The target is the cupin type-2 domain-containing protein, of which the sequence shown may be one domain.

Target sequence: MLTPATVGSTSGFMGVAIVQPGDRIGEHYHPYSEEFVYVVCGELEVDLDGEPHPLRPEQGLMIPINMRHRFRNVGNVEARIVFHLGPLAPRPALGHVDTEGTDTVAAAPADRAQVRS
Starting antibody Fv, heavy chain (HC) and light chain (LC), each numbered sequentially: VH: EVQLVESGGGLVQPKGSLKLSCATSGFTSSRATFHWVRQAPGKDLEWVARITLLPANYATYYAASVKDRITISRDDSQSMLYLEMNSLRSEDTAMYYCVRRVGSPDGEIQFFWGQGTTLTVSS VL: EIQMTQTTSSLSASLGDRVTISCRASQDIEDSLNWYQQQPDGAVKLLIYYADVLASGVPSRFSGSGSGTDYSLTITNLEQEDIATYFCQQKFGGLYTFGGGTKLEIK

A model of the two together, with the target as the first chain:
Amino acid sequence: MLTPATVGSTSGFMGVAIVQPGDRIGEHYHPYSEEFVYVVCGELEVDLDGEPHPLRPEQGLMIPINMRHRFRNVGNVEARIVFHLGPLAPRPALGHVDTEGTDTVAAAPADRAQVRS
Amino acid sequence: EVQLVESGGGLVQPKGSLKLSCATSGFTSSRATFHWVRQAPGKDLEWVARITLLPANYATYYAASVKDRITISRDDSQSMLYLEMNSLRSEDTAMYYCVRRVGSPDGEIQFFWGQGTTLTVSS
Amino acid sequence: EIQMTQTTSSLSASLGDRVTISCRASQDIEDSLNWYQQQPDGAVKLLIYYADVLASGVPSRFSGSGSGTDYSLTITNLEQEDIATYFCQQKFGGLYTFGGGTKLEIK
């Protein structure tokens, strides 16, 4: 993670998320930040306000402020995305609102994607 | 208030072409996505096509039954949604609805449906 | 293309009853399923999304359940306004398909 705390950034932060086959980044939104996403490898679908949009390597998109989104690995190999959020929330805890309404944990509670840890 | 008004329906001969329009006044924001859904007389609802928003590059998706014959497009500057249909067949006869879909940060998902416009493909 | 089947096309019940409407997908759709209510005048309303999440403003007598290929909509304490046609719709993979609908009438 490239953040204010690690590199002194002032306008945003950047990271990598890794999503195993059949796993997902649960639904959430960012009340202060736009999120830019670029797919490094693997096959993903992003749900934007609950509507799926396929993402493949070398593709990207922007996720607007306050838009609910969820990433699912729909392929057979590990997926990786680079993401950037800006502007910064006043505090990191305010920058992410978990909205996962339905949990599919019964299928696979193992390695879930890490967005910020 | 959200109002969606379809137009451009009518009677067309087989293999003909038609362009349906939907006025989306005040609701063509970067957060809106749009669908066309049709319902043949006495039949089920059938999803036809959808178009995403600008942050997702206005990507389009089509039902297999209409792929390669139908094009969805949007013009946010004029608040218009379109469905261009070519090589029309009798099975394309239906009431066509435009649908505006919007989500919100609190998780509410709303669908706004137009009143529909009827396309009839003769013979 | 994913097929959605609602084998019951029409259903009659009494006010206050409990009914269950079924929907089957041709493959695992990972809870990517919505339920809609179409009024007799044609108006359509979202009831349930992600298989079991109640949409805002929808009465709690509506509930969704199921997973994988098999899904259900349950309505309890049927009221007169529940006269409608109910559709399931999958959104797995970004190509939408509707079920055939189940028309509910109250006697």
């Amino acid at each position: 993670m490239l953040t204010p705390a690690t590199v002194g950034s002032t306008s945003g932060f950047m990271g990598v998320a890794i999503v195993q086959p059949g796993d997902r980044i649960g639904e959430h939104y960012h009340p202060y930040s736009e999120e830019f996403v670029y797919v490094v490898c693997g096959e993903l679908e992003v749900d934007l306000d609950g509507e799926p949009h396929p993402l493949r390597p070398e593709q990207g998109l922007m996720i607007p402020i306050n838009m609910r989104h969820r990433f699912r690995n729909v392929g057979n190999v590990e997926a990786r995305i680079v993401f950037h959020l800006g502007p910064l929330a006043p505090r990191p805890a305010l920058g992410h609102v978990d909205t996962e309404g339905t949990d599919t944990v019964a299928a696979a509670p193992a390695d879930r994607a890490q967005v910020r840890s | 208030e959200v109002q969606l008004v379809e137009s451009g329906g009518g009677l067309v001969q087989p293999k003909g072409s038609l362009k349906l329009s939907c006025a989306t006044s005040g609701f063509t924001s970067s957060r809106a996505t749009f669908h066309w859904v049709r319902q043949a007389p006495g039949k089920d609802l059938e999803w036809v096509a959808r178009i995403t928003l600008l942050p997702a590059n206005y990507a389009t998706y089509y039902a297999a039954s209409v792929k390669d014959r139908i094009t969805i497009s949007r013009d946010d500057s004029q608040s218009m949604l379109y469905l261009e249909m070519n090589s029309l067949r009798s099975e394309d006869t239906a009431m066509y609805y435009c649908v505006r879909r919007v989500g919100s940060p609190d998780g509410e998902i709303q669908f706004f449906w137009g009143q529909g416009t009827t396309l009839t493909v003769s013979s | 293309e994913i097929q959605m089947t609602q084998t019951t096309s029409s259903l009659s019940a009494s006010l206050g009853d409990r009914v269950t409407i079924s929907c089957r997908a041709s493959q695992d759709i990972e809870d990517s399923l919505n339920w809609y209510q179409q009024q007799p005048d044609g108006a359509v309303k979202l009831l349930i999304y992600y298989a079991d999440v109640l949409a805002s403003g929808v009465p709690s007598r509506f509930s969704g359940s199921g997973s994988g290929t098999d899904y259900s909509l349950t309505i309890t304490n049927l009221e007169q306004e529940d006269i409608a046609t109910y559709f399931c719709q999958q959104k797995f993979g970004g190509l939408y398909t509707f079920g055939g609908g189940t028309k509910l009438e109250i006697k």

The structures shown and the gains, losses and neutral effects reported are all computational estimates, not measurements.

Trial 1: HC Thr52

The replacement is HC Thr52 to Ser, in CDR-H2. Thr52 sits at the edge of the interface, only just reaching the target's His53. With HC Thr52 to Ser, binding is predicted to come out stronger than for the starting design, so the mutant becomes the working design. Ser52 has the same marginal contact with His53. Elsewhere, the LC Phe92 backbone gains a hydrogen bond to target Arg72 and LC Tyr96 packs against target Pro52, while HC Pro105 loses its packing on target Tyr29. The smaller side chain may let the loop settle slightly differently, but its own contacts do not explain the gain.

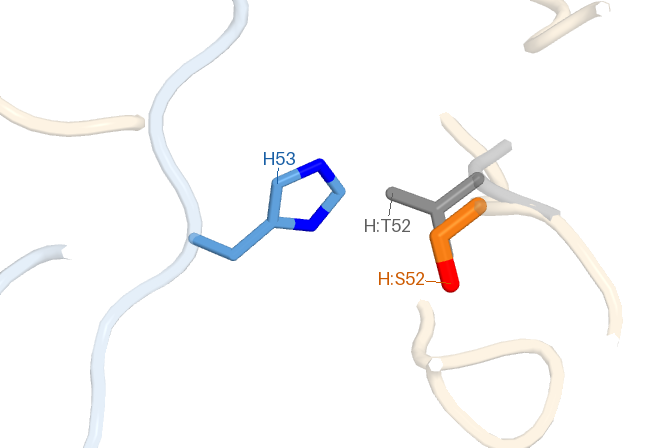
Close-up of HC Thr52 to Ser beside target His53, with the old side chain in gray, the new one in orange and the target residue in blue. In every panel, a dashed line is a polar contact in that particular model; some don't hold up in repeat predictions, and the text doesn't count them.

Trial 2: HC Arg31 and LC Gly93

This mutant combines HC Arg31 to Glu, in CDR-H1, with LC Gly93 to Leu, in CDR-L3. Arg31 forms a salt bridge with target Asp49, hydrogen-bonds to the backbone of target Asn66 and packs on target Met67; Gly93 lies near target Glu45. Our model suggests that the pair severely hinders recognition of the target, and the working design stands. Neither new residue can be placed reliably, so there are no new contacts to read. A likely factor is charge: Glu31 would face Asp49 with a like charge where Arg31 offers an opposite one. The share due to Leu93 is unknown.

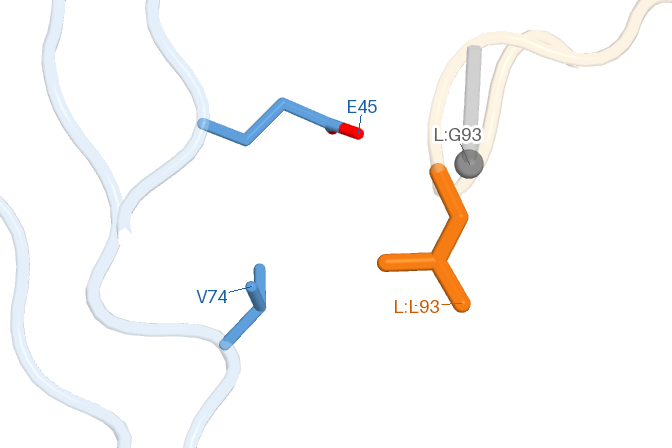
Close-up of LC Gly93 to Leu, with target Glu45 and Val74 drawn.

Trial 3: LC Tyr50 and LC Tyr96

Two light-chain tyrosines change together: LC Tyr50 to Leu, in CDR-L2, and LC Tyr96 to Met, in CDR-L3. Tyr50 packs on target Gly50, while Tyr96 hydrogen-bonds to target Glu51 and packs on target Pro52. The double mutant is expected to associate with the target far less readily than the working design, which is kept. The model gives no dependable placement for Leu50 or Met96. Both replacements remove an aromatic ring and a hydroxyl group, and Met96 cannot replace the side-chain hydrogen bond to Glu51, which probably contributes; the two effects cannot be separated.

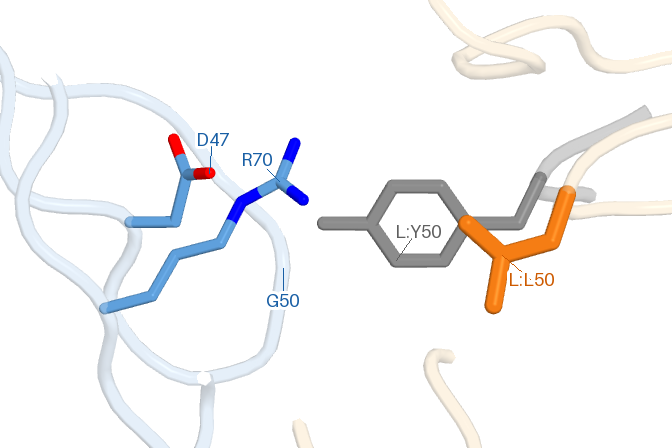
Close-up of LC Tyr50 to Leu, laid onto the earlier design's pose, with target Asp47, Gly50 and Arg70 drawn.

Trial 4: HC Ala56

The replacement is HC Ala56 to Ile, in CDR-H2. Ala56 is close to target Leu48 and Leu61 but too small to make much of either. Grafting HC Ala56 to Ile onto the working design is predicted to improve its grip on the target, and the mutant is carried forward. Ile56 now packs on Leu48, Leu61 and target His53. The larger nonpolar side chain probably covers this greasy patch better. Nearby, HC Tyr61 hydrogen-bonds to His53 and HC Arg101 forms a salt bridge with target Glu51.

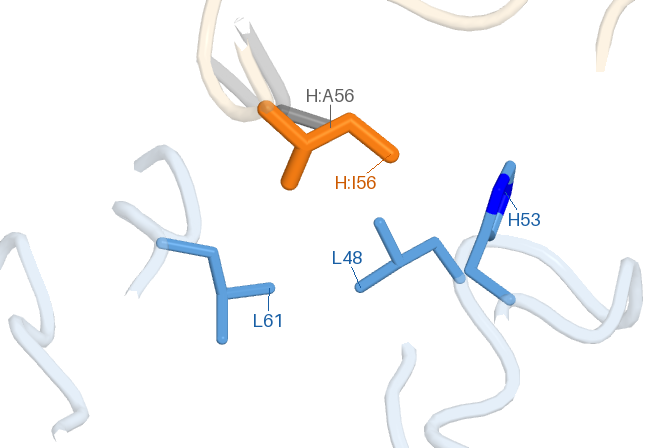
Close-up of HC Ala56 to Ile, with target Leu48, His53 and Leu61 drawn.

Trial 5: HC Pro55 and HC Gly107

HC Pro55 to Met, in CDR-H2, is paired with HC Gly107 to Gln, in CDR-H3. Pro55 shares a backbone-to-backbone hydrogen bond with target Met62 and packs on Met62 and target Pro64; Gly107 lies near target Arg68. With both replacements, binding is predicted to come out much weaker than for the working design, which is retained. Met55 keeps all of Pro55's contacts, and Gln107 gains none. What disappears is the hydrogen bond from the backbone of HC Asp106 to Arg68. A side chain at 107 may disturb its neighbor, though that alone hardly accounts for so large a drop.

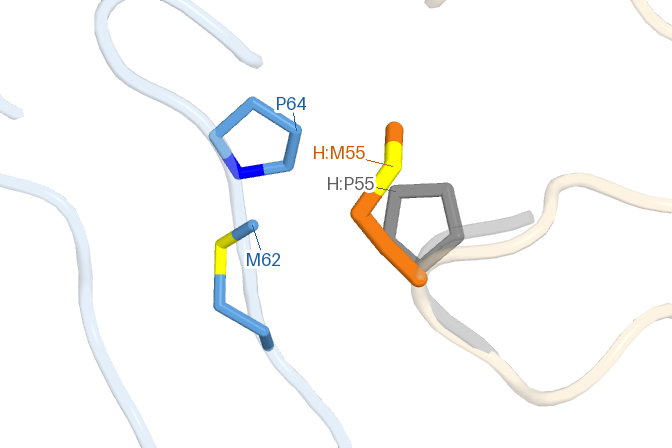
Close-up of HC Pro55 to Met, with target Met62 and Pro64 drawn.

Trial 6: HC Leu53 and HC Gly107

Here HC Leu53 to Ile, in CDR-H2, joins HC Gly107 to Ser, in CDR-H3. Leu53 packs on target Met67, and Gly107 is near target Arg68. Our model suggests that this pair hinders recognition of the target, so the working design is unchanged. Ile53 still packs on Met67, and Ser107 even gains a hydrogen bond and packing with Arg68. Yet the HC Asp106 backbone again loses its hydrogen bond to Arg68, so Ser107 may be gaining its contact at a neighbor's expense. Ile53 could also contribute.

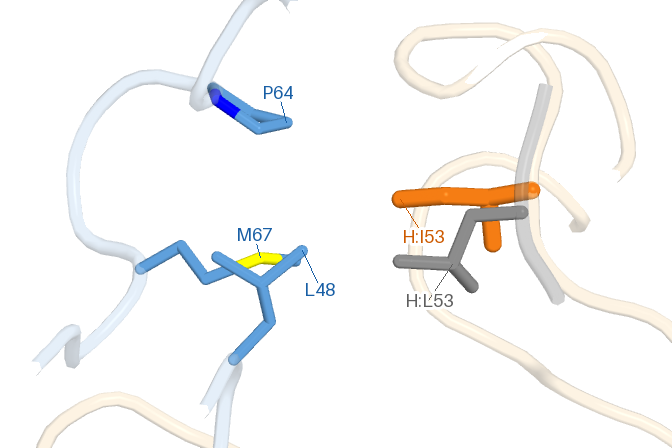
Close-up of HC Leu53 to Ile, with target Leu48, Pro64 and Met67 drawn.

Trial 7: HC Ile109

The replacement is HC Ile109 to Tyr, in CDR-H3. Ile109 only grazes target Asp49. The Tyr109 mutant is expected to associate with the target less readily than the working design, and it is set aside. This happens although Tyr109 packs on Asp49 and target Gly50 and hydrogen-bonds to their backbones. The contacts do not explain the loss; one possibility is that the bulkier ring costs more to accommodate than its new contacts repay.

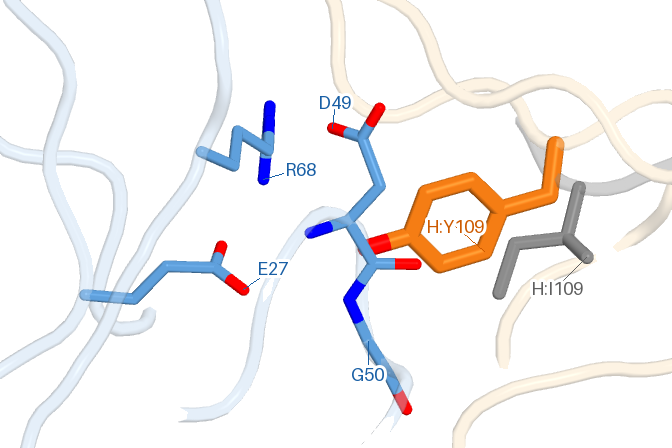
Close-up of HC Ile109 to Tyr, with target Glu27, Asp49, Gly50 and Arg68 drawn.

Trial 8: HC Asp106 and LC Lys91

HC Asp106 to Glu, in CDR-H3, is combined with LC Lys91 to Met, in CDR-L3. Asp106 hydrogen-bonds to target Arg68 through its backbone, and Lys91 lies close to target Gly50 and Pro52. Grafting both onto the working design is predicted to improve its grip on the target, and both are carried forward. Glu106 keeps the backbone hydrogen bond and the negative charge; Met91 stays in light contact with Gly50 and Pro52 and comes near target Glu51. HC Pro105 also packs on target Asn66. These small changes do not show which replacement helps.

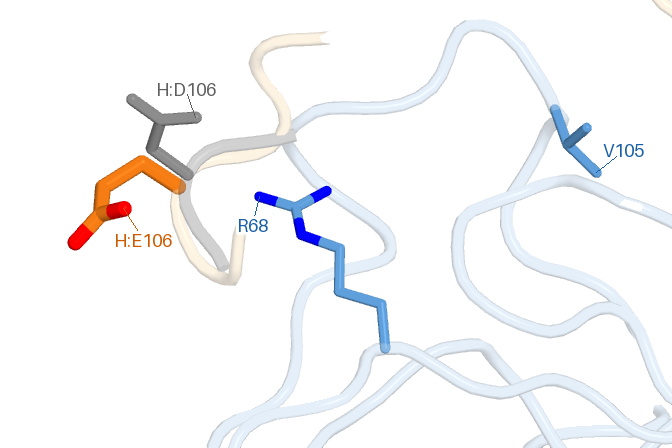
Close-up of HC Asp106 to Glu, with target Arg68 and Val105 drawn.

Trial 9: LC Asp52

The replacement is LC Asp52 to Gly, in CDR-L2, where Asp52 has no steady contact with the target. With LC Asp52 to Gly, binding is predicted to come out about equal to that of the working design, which stays as it is. Gly52 makes no steady contact either, so a neutral result is unsurprising.

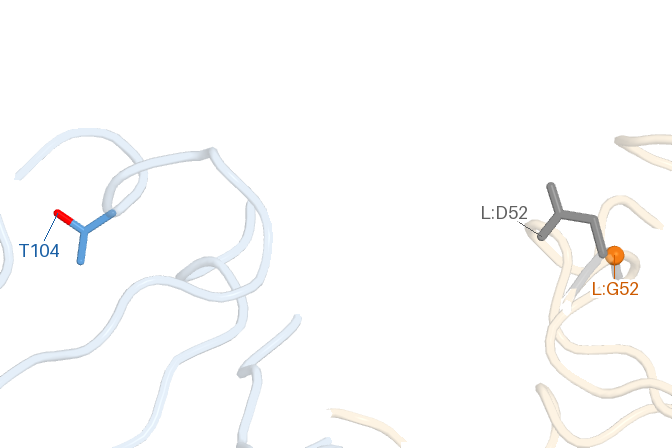
Close-up of LC Asp52 to Gly, with target Thr104 drawn.

Trial 10: HC Arg101 and LC Gly94

HC Arg101 to Tyr, in CDR-H3, accompanies LC Gly94 to Ser, in CDR-L3. Arg101 hydrogen-bonds to the backbone of target Asp49, and it packs on and forms a salt bridge with target Glu51; Gly94 is near target Pro52. Our model suggests that the pair enhances recognition of the target, and the mutant becomes the working design. Tyr101 gives up the salt bridge but keeps the other contacts, while Ser94 packs on target Pro54. LC Met91 now packs on Glu51 and LC Phe92 on target Arg72. These added contacts may outweigh the lost charge pairing, but the two replacements are not tested apart.

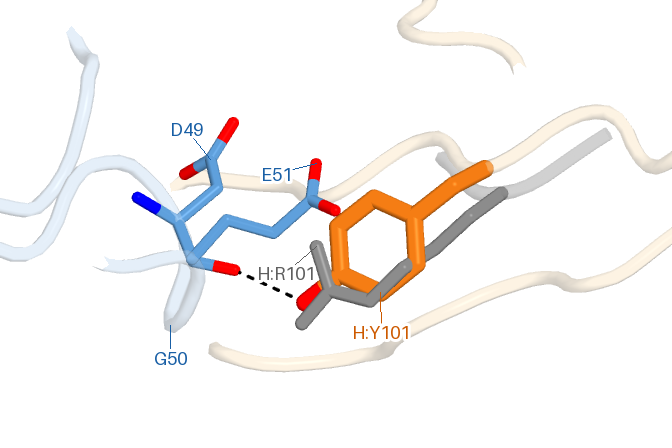
Close-up of HC Arg101 to Tyr, with target Asp49, Gly50 and Glu51 drawn.

Trial 11: HC Pro55 and HC Pro105

Two prolines change: HC Pro55 to Lys, in CDR-H2, and HC Pro105 to Tyr, in CDR-H3. Pro55 has its backbone hydrogen bond with target Met62 and packs on Met62 and Pro64; Pro105 packs on target Tyr29 and Asn66 and hydrogen-bonds to Arg68 through its backbone. The double mutant is expected to associate with the target less readily than the working design, which is kept. Lys55 retains the packing but not the hydrogen bond, Tyr105 has no steady contact, and the HC Glu106 backbone loses Arg68. This broad loss of contacts probably underlies the result.

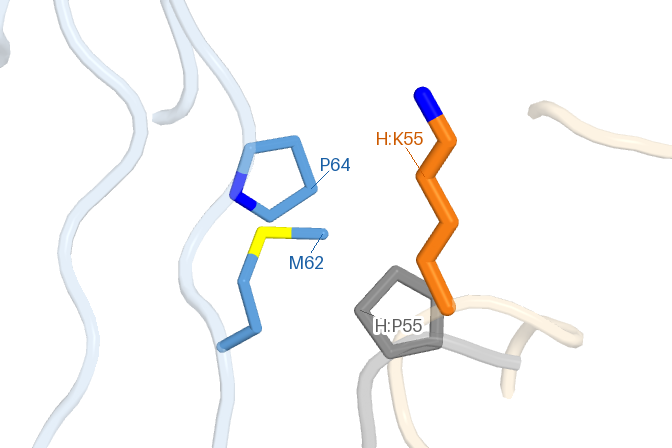
Close-up of HC Pro55 to Lys, with target Met62 and Pro64 drawn.

Trial 12: HC Pro55 and LC Tyr96

HC Pro55 to Gly, in CDR-H2, is tried with LC Tyr96 to Lys, in CDR-L3. Pro55 contacts target Met62 and Pro64 as before, and Tyr96 hydrogen-bonds to target Glu51 and packs on Pro52. Grafting both onto the working design is predicted to loosen its grip on the target, so neither is kept. Gly55 preserves the backbone hydrogen bond but loses the packing, and Lys96 is left with only slight contact with Glu51 and Pro52. Losing side-chain contact at both sites is a plausible cause.

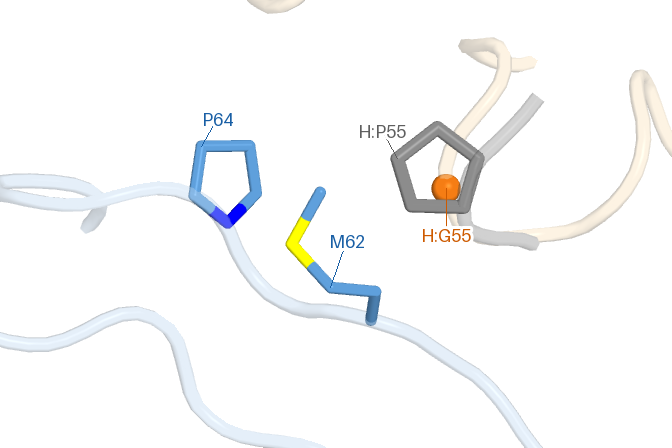
Close-up of HC Pro55 to Gly, with target Met62 and Pro64 drawn.

Trial 13: HC Leu53 and HC Pro55

Both replacements fall in CDR-H2: HC Leu53 to Ile and HC Pro55 to Asp. Leu53 now lies only lightly against target Met67, while Pro55 holds its usual contacts with target Met62 and Pro64. With the two together, binding is predicted to come out much weaker than for the working design, which remains in place. The model cannot settle either new residue at the interface. Asp55 would bring a charge to a mostly nonpolar spot, a likely handicap, but the part played by Ile53 is unresolved.

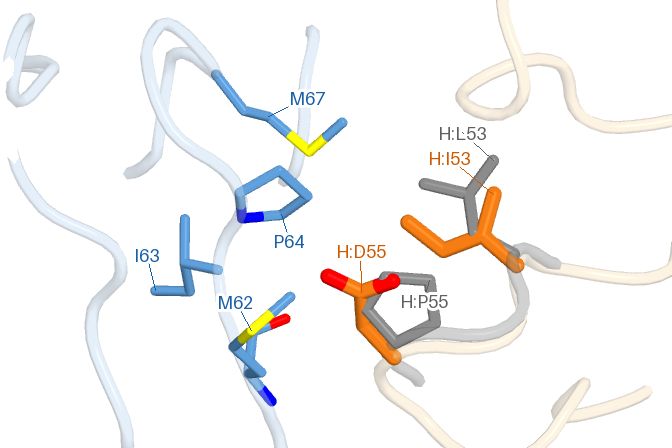
Close-up of HC Pro55 to Asp and HC Leu53 to Ile, laid onto the earlier design's pose, with target Met62, Ile63, Pro64 and Met67 drawn.

Trial 14: HC Pro55

The replacement is HC Pro55 to Gln alone, in CDR-H2, at the same site against target Met62 and Pro64. Our model suggests that it does not noticeably affect recognition of the target, and the working design is unchanged. Gln55 keeps the backbone hydrogen bond with Met62 and the packing on both residues, which fits the neutral result.

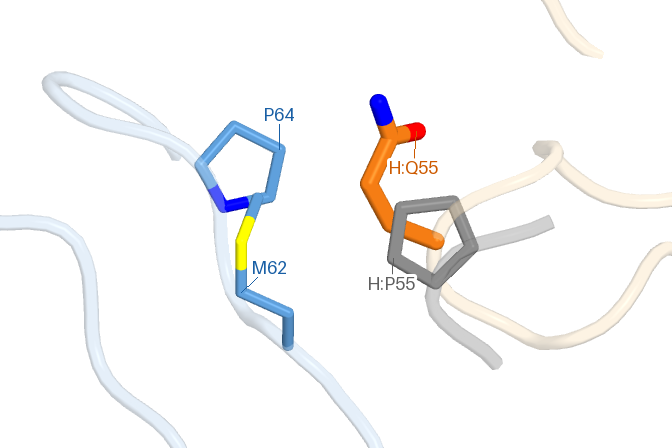
Close-up of HC Pro55 to Gln, with target Met62 and Pro64 drawn.

What this target favors

The best design overall is the mutant from Trial 10. It carries HC Thr52 to Ser, Ala56 to Ile, Arg101 to Tyr and Asp106 to Glu, with LC Lys91 to Met and Gly94 to Ser, and its predicted binding is far stronger than that of the starting design.

Final design: VH: EVQLVESGGGLVQPKGSLKLSCATSGFTSSRATFHWVRQAPGKDLEWVARISLLPINYATYYAASVKDRITISRDDSQSMLYLEMNSLRSEDTAMYYCVRYVGSPEGEIQFFWGQGTTLTVSS VL: EIQMTQTTSSLSASLGDRVTISCRASQDIEDSLNWYQQQPDGAVKLLIYYADVLASGVPSRFSGSGSGTDYSLTITNLEQEDIATYFCQQMFGSLYTFGGGTKLEIK

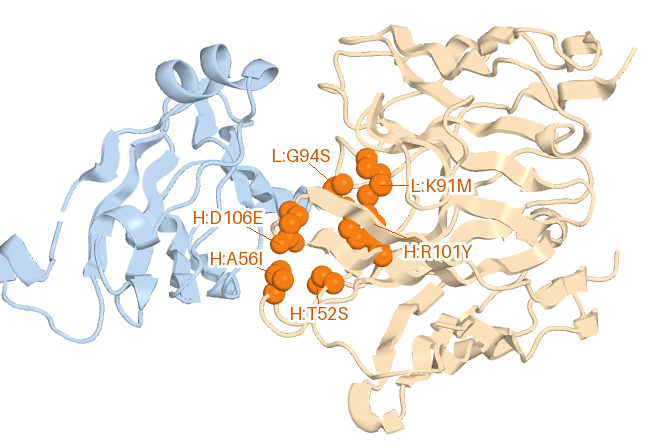
The whole final complex, with the target in pale blue, the binder in pale orange and the side chains that differ from the start as orange spheres.

The predictions favor a binder that matches each part of this surface. Near target Asp49, a positive side chain at HC 31 suits the acidic surface, and a negative one is best avoided. HC 101 can be Tyr, at least alongside LC Ser94, so a salt bridge to Glu51 is not essential there. Beside Leu48 and Leu61, HC 56 wants a larger nonpolar side chain such as Ile, the clearest single lesson here.

Against Met62 and Pro64, HC 55 works as Pro or Gln; Met, Lys, Gly and Asp all appear in weaker pairs, so their separate costs are uncertain. HC 105 and 106 hold Arg68 through their backbones, which favors keeping Pro105, an acidic residue at 106 and, more tentatively, Gly107. HC 109 is better as Ile than Tyr, despite the extra contacts Tyr makes.

On the light chain, Tyr50 and Tyr96 look worth keeping for their contacts with Gly50, Glu51 and Pro52, though neither is tested alone. LC 52 appears free to vary. Above all, new contacts alone are a poor guide: a replacement should also leave its neighbors' contacts intact.